Substitutions in a nanobody against an ArnR1-like winged helix-turn-helix protein

How does a binder grip a surface where charged and oily side chains lie side by side? That was the problem posed by our target, an ArnR1-like winged helix-turn-helix domain-containing protein. Its largely helical site mixed glutamates and arginines, which are costly to strip of water, with aromatic and aliphatic groups, which prefer to be covered. Every structure and effect on binding here was computed, and none was measured.

The target sequence was: MGSPSPPDRPDLFVVARFLERLWREGEPMVKTRLQVAANVNYDVFAKYLAWFQSRGLVNLESDADGRDRVAITEKGKRAYRQLVEWINEFVRGERMDGPLWR

The starting nanobody was: QGQLVESGGGLVQPGGSLRLSCADAGDEFRFYTVAWYRQAPGKERELVARIYSGGGTDYADFVKGRFTISRDNAKSTLYLQMNSLKPEDTAMYYCARWFKSLNGPAYAYWGQGTRVTVSA

This is the structural model for those sequences.
């Protein structure tokens, strides 16, 4: 019934995936639409959303229809960029021979 | 976000050296991967070198140890030290900052370029 506490040690790929969706959206995103896009059950979604709020990475806003929207903050955008740069460099080993390099 | 401005190009003899600079007027330089590209007349733009936000570097095969990319995050400036220059290095040199998203496209912002001419 009640939501669990935010995770103490969040999965950073899950963090990156959630933040990417918000970062790419560019504007506040209906909360239920974000959950669908994240393709996780509500308990997982609620845990991570609470964590994002507690770290100042997102804000909740109400729209004209009374629905909650999730907005990435400037801190959240920085967190996303830094985390993904780290993943690309150290986990994925980005390559020079991709299509953008021709 | 900010404007990229290249400088340091010029005319140089084969075997000579040049140091290119690229100043980023934005306030998030340290978080971007930044790179040098070049385009010779009649050719496609090609990567010369790139440096990640964490300091790692990649060089195109044709560089063969002659060029060194570096960054100074405090000055928001990207550098390319070019040594042992050859006539085939003659090109317009561009800096770019770009960001490869986790599961989507790369985003790039280009400078206006600085010309390097290596006369035989």
């Amino acid at each position: 019934m009640g939501s669990p506490s935010p995770p103490d040690r969040p999965d950073l790929f899950v963090v990156a995936r959630f933040l990417e969706r918000l970062w790419r959206e560019g504007e506040p995103m209906v909360k239920t639409r974000l959950q669908v896009a994240a393709n996780v059950n509500y308990d997982v979604f609620a845990k991570y959303l609470a964590w994002f709020q507690s770290r100042g990475l997102v804000n909740l806003e109400s729209d004209a229809d009374g629905r909650d929207r999730v907005a990435i903050t400037e801190k959240g955008k920085r967190a996303y960029r830094q985390l993904v740069e780290w993943i690309n460099e150290f986990v994925r080993g980005e390559r020079m021979d991709g299509p953008l390099w021709r | 976000q900010g404007q990229l401005v290249e400088s340091g190009g010029g005319l140089v003899q084969p075997g000579g050296s040049l140091r290119l600079s690229c100043a980023d007027a934005g306030d998030e330089f340290r978080f971007y991967t930044v790179a040098w590209y070049r385009q010779a007349p009649g050719k496609e733009r090609e990567l010369v070198a790139r440096i990640y936000s964490g300091g790692g570097t990649d060089y195109a095969d044709f560089v063969k140890g002659r060029f060194t990319i570096s960054r100074d995050n405090a000055k928001s400036t990207l550098y390319l030290q070019m040594n042992s220059l050859k006539p085939e290095d003659t090109a317009m040199y561009y800096c770019a900052r770009w960001f490869k998203s986790l599961n989507g496209p790369a985003y790039a912002y280009w400078g206006q370029g600085t010309r390097v001419t290596v006369s035989a």

Residues are numbered sequentially along each chain, with no antibody numbering scheme. At the start, the binder's first two loops, CDR1 and CDR2, lay along the target between Arg81 and Glu94, while its third, CDR3, reached across to target Glu20 and Trp23. A script chose the substitutions, and each design was built from, and compared with, the best design so far.

1. The pair p.Thr33Tyr/p.Gly104Thr came out behind the starting design in the prediction. In CDR1, binder Thr33 had hydrogen-bonded to target Glu85, while Gly104 in CDR3 had only grazed target Glu20 and Arg24. Both replacements were larger, so crowding was plausible, but the variant could not be placed reliably, and neither substitution could be singled out.

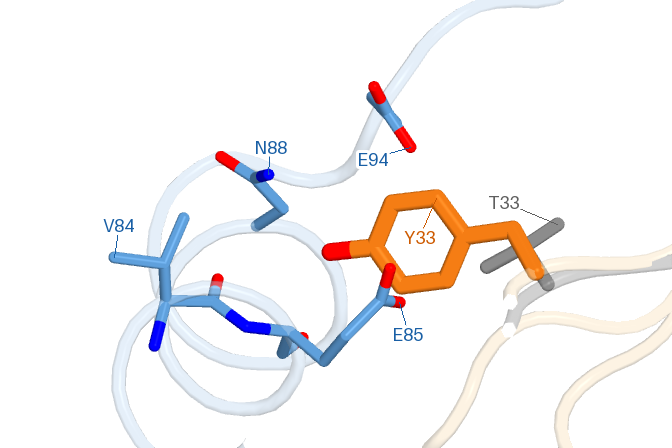
Binder p.Thr33Tyr is laid onto the earlier pose, with the old side chain in gray, the new one in orange, and target Val84, Glu85, Asn88 and Glu94 in blue. Throughout, dashed lines are the polar contacts of just the one model drawn; some don't hold up in repeat predictions, and the text doesn't count them.

2. With p.Tyr52Trp/p.Lys100Ala, the calculation gave roughly a tie, and the starting design stayed. In CDR2, Trp52 still lay against target Glu89, but traded the tyrosine's hydrogen bond to the target Glu94 backbone for contact with target Met96. In CDR3, the backbone hydrogen bond of position 100 moved from target Asn88 to Arg81. The whole binder shifted, and among other changes its Glu28 lost a salt bridge to target Arg81 while its Arg30 gained one to target Glu74. Gains and losses apparently balanced.

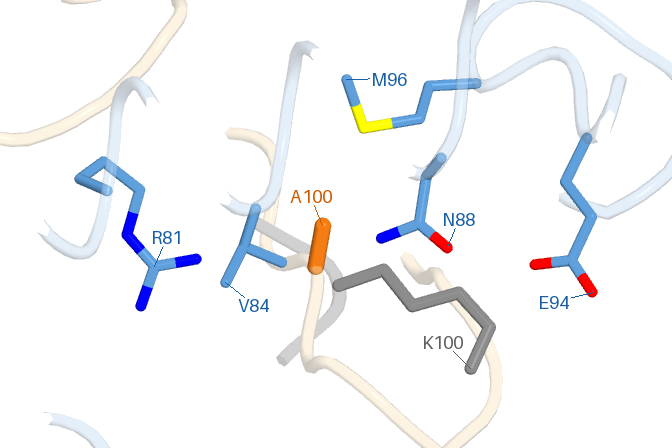
Binder p.Lys100Ala is shown with target Arg81, Asn88, Glu94 and Met96.

3. The substitution p.Leu102Val was strongly disfavored by the calculation. This CDR3 leucine had nestled against target Ala16, Arg17, Val84 and Ile87, with backbone hydrogen bonds to target Glu20, Tyr80 and Arg92. Valine is also hydrophobic, but it is shorter and branches next to the backbone. No dependable pose emerged, though a poorer fit between the target's helices seemed a likely cause.

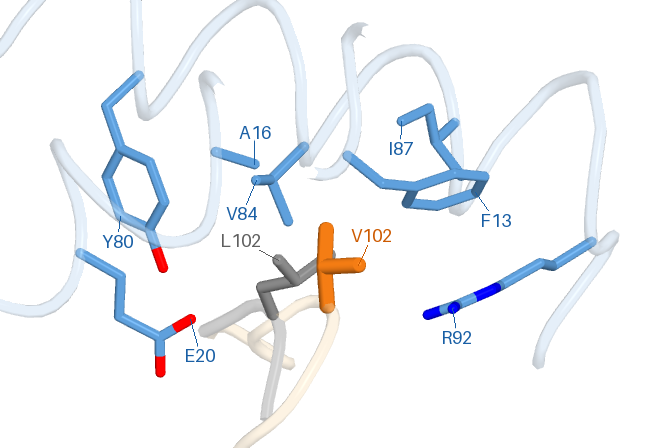
Binder p.Leu102Val appears among target Ala16, Glu20, Tyr80, Val84 and Ile87.

4. The design carrying p.Lys100Asp/p.Tyr107Met was inferior by the score. In CDR3, Lys100 had made a backbone hydrogen bond to target Asn88, and Tyr107 had rested on target Trp23. Bringing a negative charge near target Glu94 could have hurt, as could removing the aromatic ring. The variant's placement was too uncertain to tell.

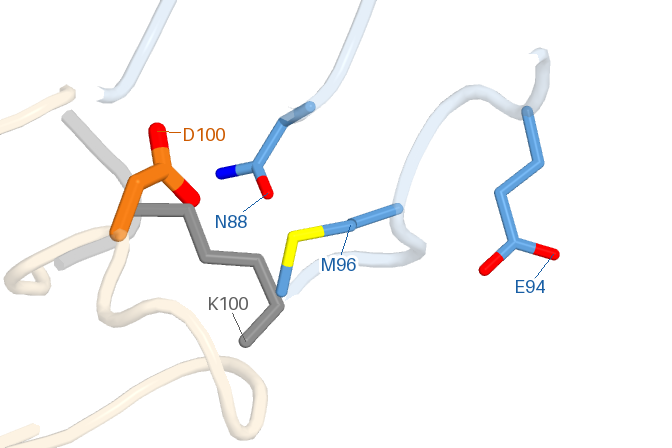
Binder p.Lys100Asp is drawn beside target Asn88, Glu94 and Met96.

5. For p.Asn103His, the prediction put the variant behind. Binder Asn103, in CDR3, had held target Glu20 through both backbone and side-chain hydrogen bonds. Histidine can also donate a hydrogen bond, but its bulkier ring may not have met the carboxylate at a suitable angle. There was no trustworthy pose in which to check this.

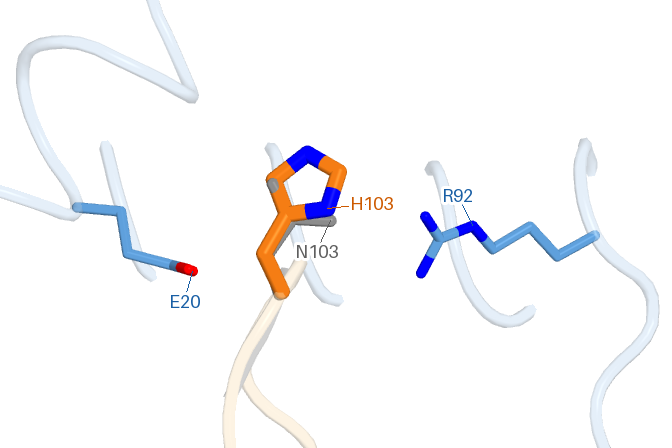
Target Glu20 and Arg92 accompany binder p.Asn103His.

6. Combining p.Ser101Arg/p.Leu102Tyr left the design far behind in the prediction, with no settled binding mode. Binder Ser101, in CDR3, had lightly brushed target Glu20, Trp23, Tyr80 and Val84, next to the hydrophobic pocket occupied by binder Leu102. Enlarging both neighbors may have overfilled this space, although either alone might have accounted for the loss.

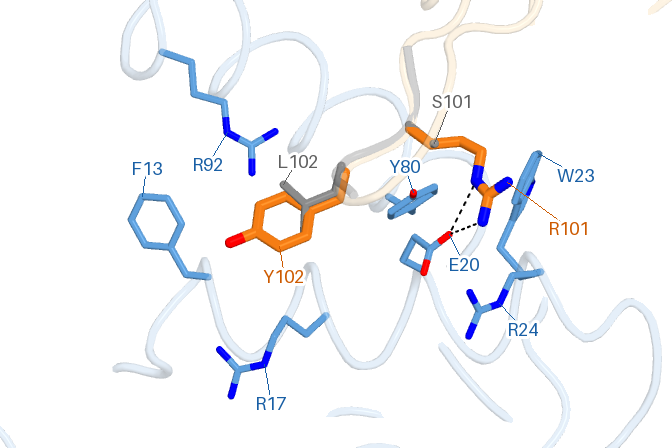
Binder p.Ser101Arg/p.Leu102Tyr is shown with target Arg17, Glu20, Trp23, Arg24 and Tyr80.

7. The pair p.Thr33His/p.Leu102Gln proved far inferior by the score. It replaced the binder hydroxyl that had bonded to target Glu85, and put an amide where leucine had met target Val84 and Ile87. Burying an amide without partners is generally costly, but the new contacts were unresolved and the two effects could not be separated.

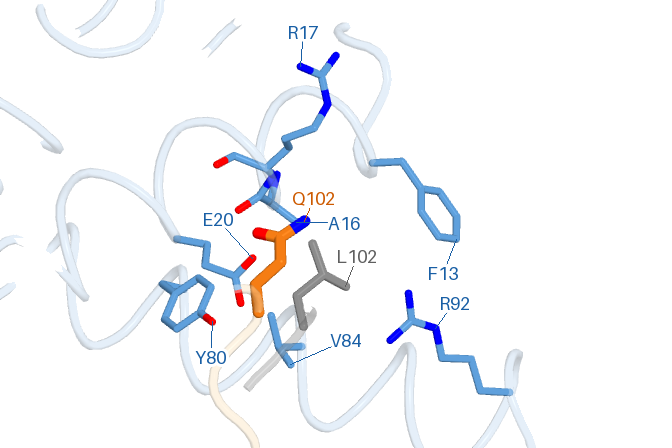
Binder p.Leu102Gln is laid onto the earlier pose, near target Ala16, Arg17, Glu20 and Val84.

8. On its own, p.Ser101Arg was heavily disfavored by the calculation, and the binder could not be positioned with confidence. The serine's contacts had been faint, yet its position mattered. I would infer that there was little room beside target Trp23 and Tyr80, and that target Arg24 may have repelled the new charge. Design 6 therefore told us little about tyrosine at binder position 102.

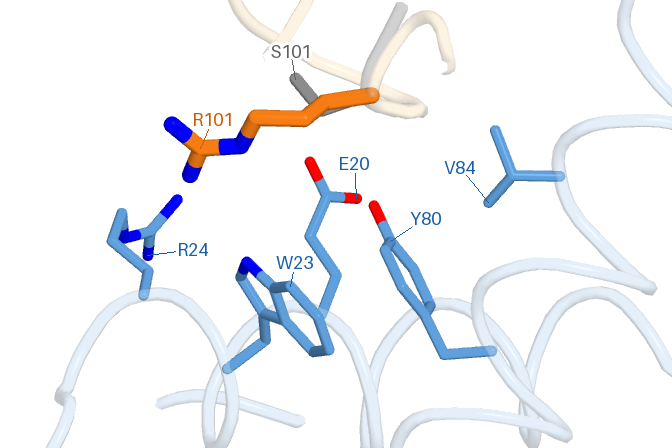
Binder p.Ser101Arg appears with target Glu20, Trp23, Arg24, Tyr80 and Val84.

9. The single substitution p.Leu102Asn came out far behind in the prediction. Asparagine branches at the same point as leucine, but ends in a polar amide. Although no reliable structure resulted, the comparison suggested that the pocket lined by target Ala16, Val84 and Ile87 needed a hydrocarbon, and that a similar outline was insufficient.

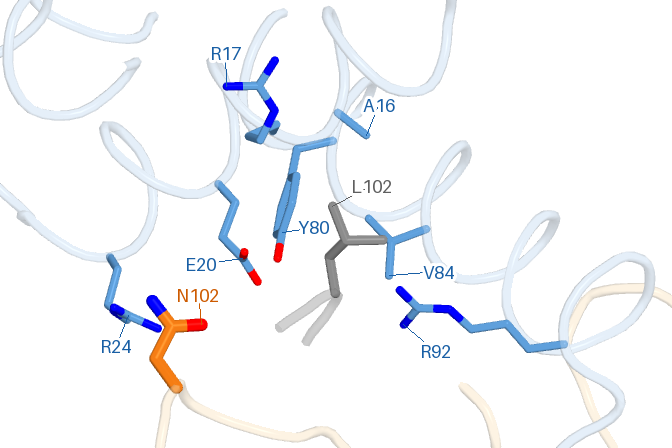
Binder p.Leu102Asn is overlaid on the earlier pose, with target Ala16, Arg17, Glu20 and Val84.

10. What about p.Leu102Ile? It was far inferior by the score, and its pose remained uncertain. Isoleucine has exactly the atoms of leucine, with the branch one carbon closer to the backbone. Hydrophobicity alone was thus not enough either. The branch may have spoiled the fit against target Ala16 and Val84, or disturbed the backbone hydrogen bonds alongside.

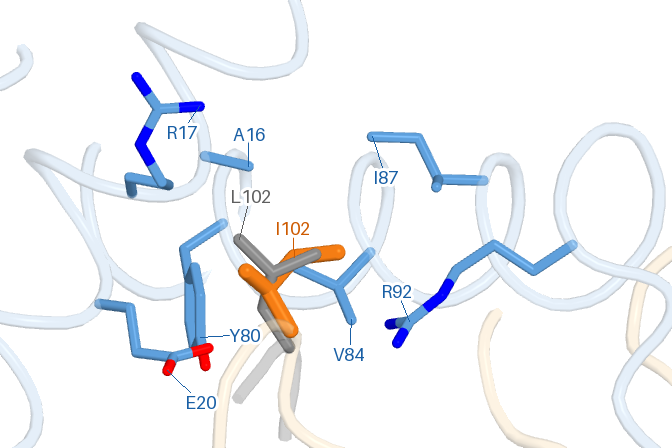
Target Ala16, Arg17, Val84 and Ile87 are drawn around binder p.Leu102Ile.

11. With p.Gly54His/p.Asn103Lys, the design was disfavored by the calculation. Binder Gly54, in CDR2, had made a backbone hydrogen bond to target Glu89, and binder Asn103 had engaged target Glu20. Lysine might seem a natural partner for glutamate, but it is long, and target Arg17, Arg24 and Arg92 stood nearby. Losing glycine's flexibility was another possible cause, and no firm pose distinguished them.

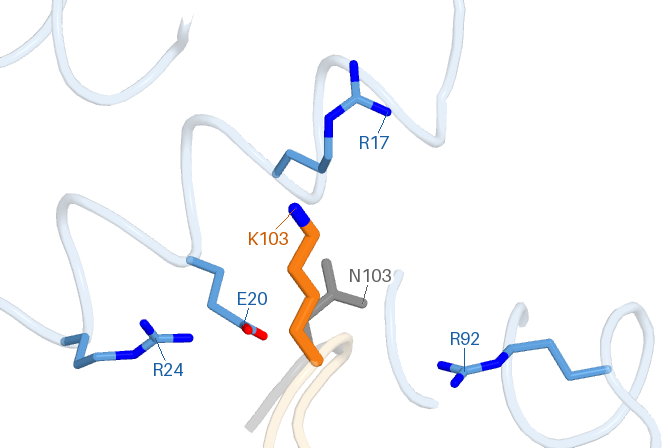
Binder p.Asn103Lys is shown with target Arg17, Glu20, Arg24 and Arg92.

12. The combination p.Tyr52Asn/p.Leu102Met fell behind in the prediction, without a dependable placement. It removed the binder ring that had lain on target Glu89 and offered the leucine's pocket an unbranched chain. The loss was smaller than in the other designs altered at binder position 102, so flexible, nonpolar methionine may have been a partial substitute, though it was never tested alone.

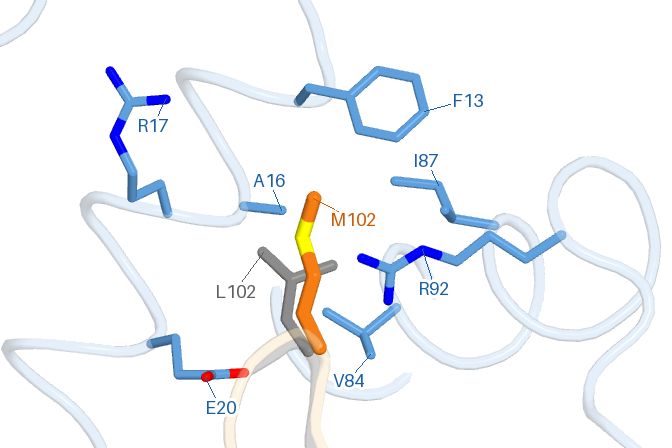
Binder p.Leu102Met appears among target Phe13, Ala16, Arg17, Val84 and Ile87.

13. The substitution p.Gly104Leu made the design far inferior by the score. Binder Gly104 had scarcely met target Glu20 and Arg24, so lost contacts did not explain this, and the new ones could not be assigned. Glycine fits tight spaces and permits unusual backbone angles. Either property might have mattered, both here and with threonine in design 1.

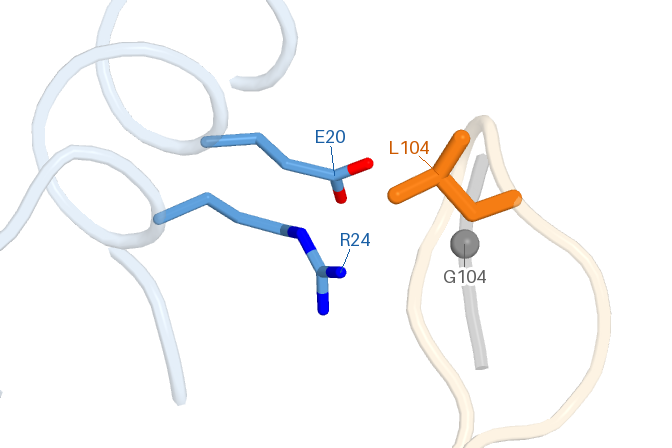
Binder p.Gly104Leu is drawn beside target Glu20 and Arg24.

14. Given p.Tyr107His, the calculation disfavored the variant and produced no convincing pose. Binder Tyr107 had leaned on the indole of target Trp23. Histidine kept an aromatic ring, but a smaller and more polar one, which probably covered the tryptophan less well. The starting design remained the best design so far.

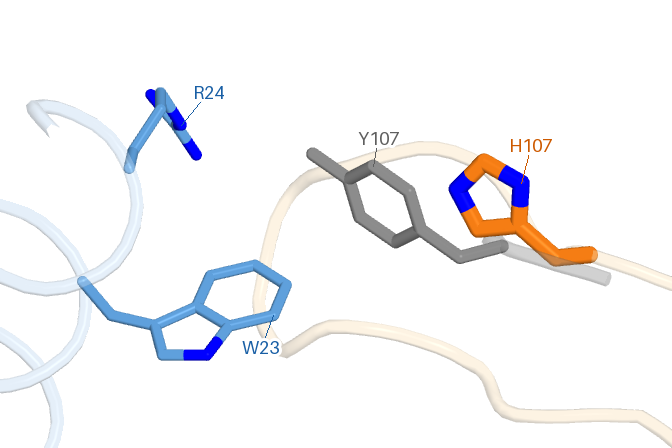
Target Trp23 and Arg24 are shown with binder p.Tyr107His.

15. The pair p.Asp58Lys/p.Asn103Ser came out ahead in the prediction, and both substitutions were carried forward. In CDR2, Asp58 had made no lasting contact, whereas Lys58 just reached target Glu94, bringing an opposite charge toward that carboxylate. Binder Ser103 preserved the backbone and side-chain hydrogen bonds to target Glu20 with a more compact group. Better charge matching, an easier fit, or both could have produced the gain.

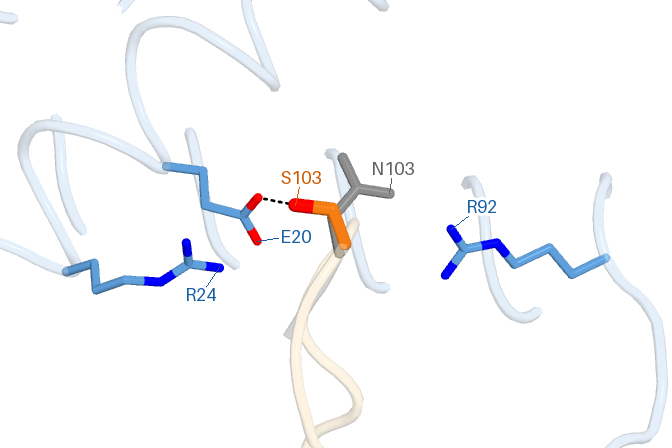
Binder p.Asn103Ser appears with target Glu20, Arg24 and Arg92.

16. Adding p.Ser101Tyr/p.Ala108Val gave a design inferior by the score to design 15. Binder Tyr101 pressed against target Glu20, Arg24 and Tyr80, while Val108, also in CDR3, lost the alanine's contact with target Pro99. The binder moved, gaining hydrogen bonds from its Ser53 to target Glu85 but losing its Glu28 salt bridge and the backbone bonds from its Gly54 and Gly56 to target Glu89. As with arginine, bulk at binder position 101 may have been hard to accommodate, though the valine could have contributed.

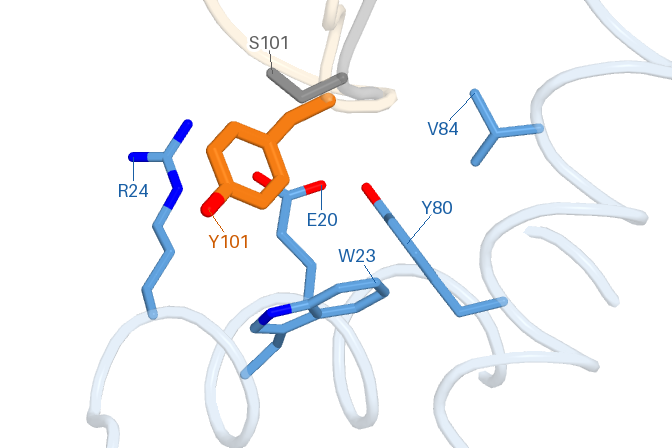
Binder p.Ser101Tyr is drawn among target Glu20, Trp23, Arg24 and Tyr80.

17. The substitution p.Trp98Val was strongly favored by the calculation over design 15, and this became the best design so far. In CDR3, Trp98 had contacted target Met96, Gly98 and Pro99, whereas valine met target Trp101. Binder Arg50 and Lys100 also closed onto that tryptophan, while Arg50 left target Met96 and binder Ala106 left target Pro99. Removing the binder's large ring seemingly made room for the target's own.

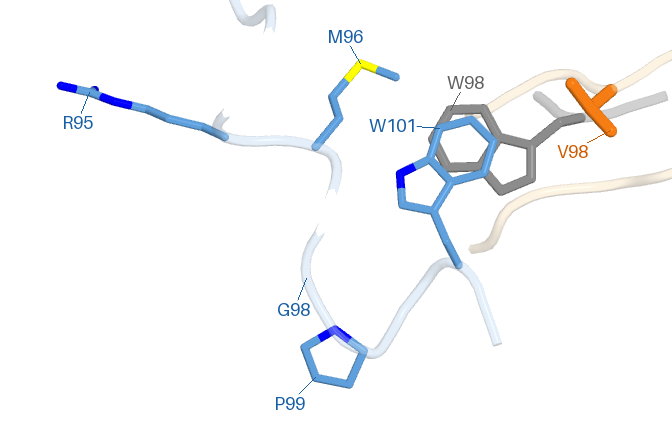
Binder p.Trp98Val is shown with target Met96, Gly98, Pro99 and Trp101.

18. With p.Phe99Lys/p.Ser103Arg, the prediction placed the design far behind design 17. In CDR3, Phe99 had fitted among target Trp23, Tyr80, Arg81, Val84 and Glu85, and binder Ser103 had bonded to target Glu20. Long, charged chains probably could not reproduce the ring's broad packing or the serine's short reach. With both changed and the pose unresolved, their shares of the loss were unknown.

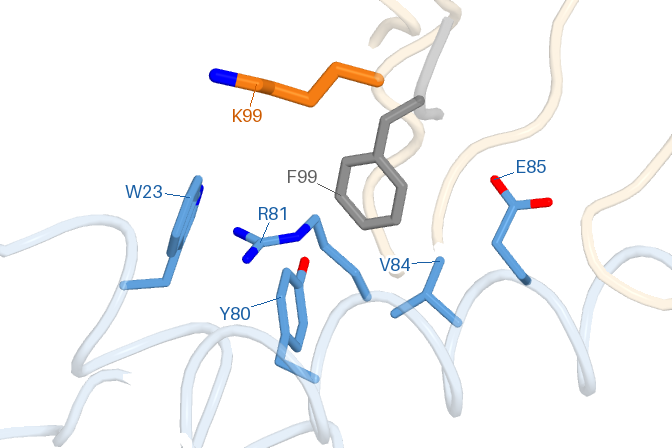
Binder p.Phe99Lys appears among target Trp23, Tyr80, Arg81, Val84 and Glu85.

19. The design with p.Tyr107Asn was disfavored by the calculation relative to design 17. Binder Asn107 gave up the tyrosine's contact with target Trp23 and only skimmed target Leu100. Binder Ser101 now met that tryptophan, and binder Ala106 and Ala108 met target Leu100, but these contacts apparently did not make up for the missing ring.

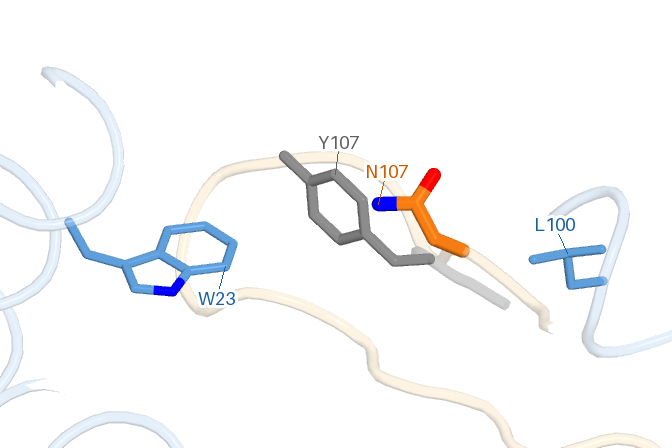
Binder p.Tyr107Asn is drawn with target Trp23 and Leu100.

The best design overall was design 17, carrying p.Asp58Lys/p.Trp98Val/p.Asn103Ser. It came out far ahead of the start in the prediction, and its interface was modelled with confidence.

Its sequence was: QGQLVESGGGLVQPGGSLRLSCADAGDEFRFYTVAWYRQAPGKERELVARIYSGGGTKYADFVKGRFTISRDNAKSTLYLQMNSLKPEDTAMYYCARVFKSLSGPAYAYWGQGTRVTVSA

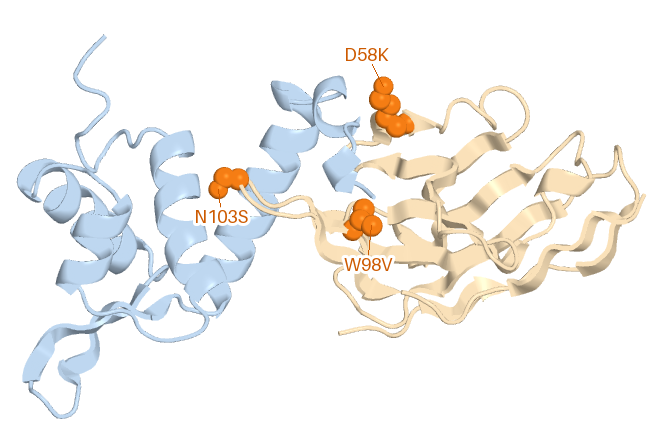
The whole final complex is shown with the target in pale blue, the binder in pale orange, and side chains that differ from the start as orange spheres.

So what did this target want from a binder? The predictions favored a CDR3 with closely fitted hydrophobic side chains. The clearest case was leucine at binder position 102, against target Ala16, Arg17 and Val84. Tyrosine was preferred at binder position 107, over target Trp23, and valine was much preferred to tryptophan at binder position 98, beside target Trp101. Binder Phe99 spanned the patch around target Tyr80 and Val84, although its importance was never tested alone.

Around that core, the predictions favored small residues in the binder: serine at 101, glycine at 104, and a compact hydrogen-bond donor at 103 for target Glu20. Serine there and lysine at 58, near target Glu94, were favored as a pair. The best model also kept a polar rim, with binder Glu28 against target Arg81, binder Thr33 against target Glu85, and the backbone of the CDR2 glycines against target Glu89.

The predictions argued against polar or beta-branched residues at binder position 102, bulk at 101, 103 or 104, and smaller replacements for Tyr107. Long positive side chains near target Glu20 also fared poorly in every design that introduced them. In these calculations, an opposite charge nearby was not enough to justify a side chain that seemed too large for its place.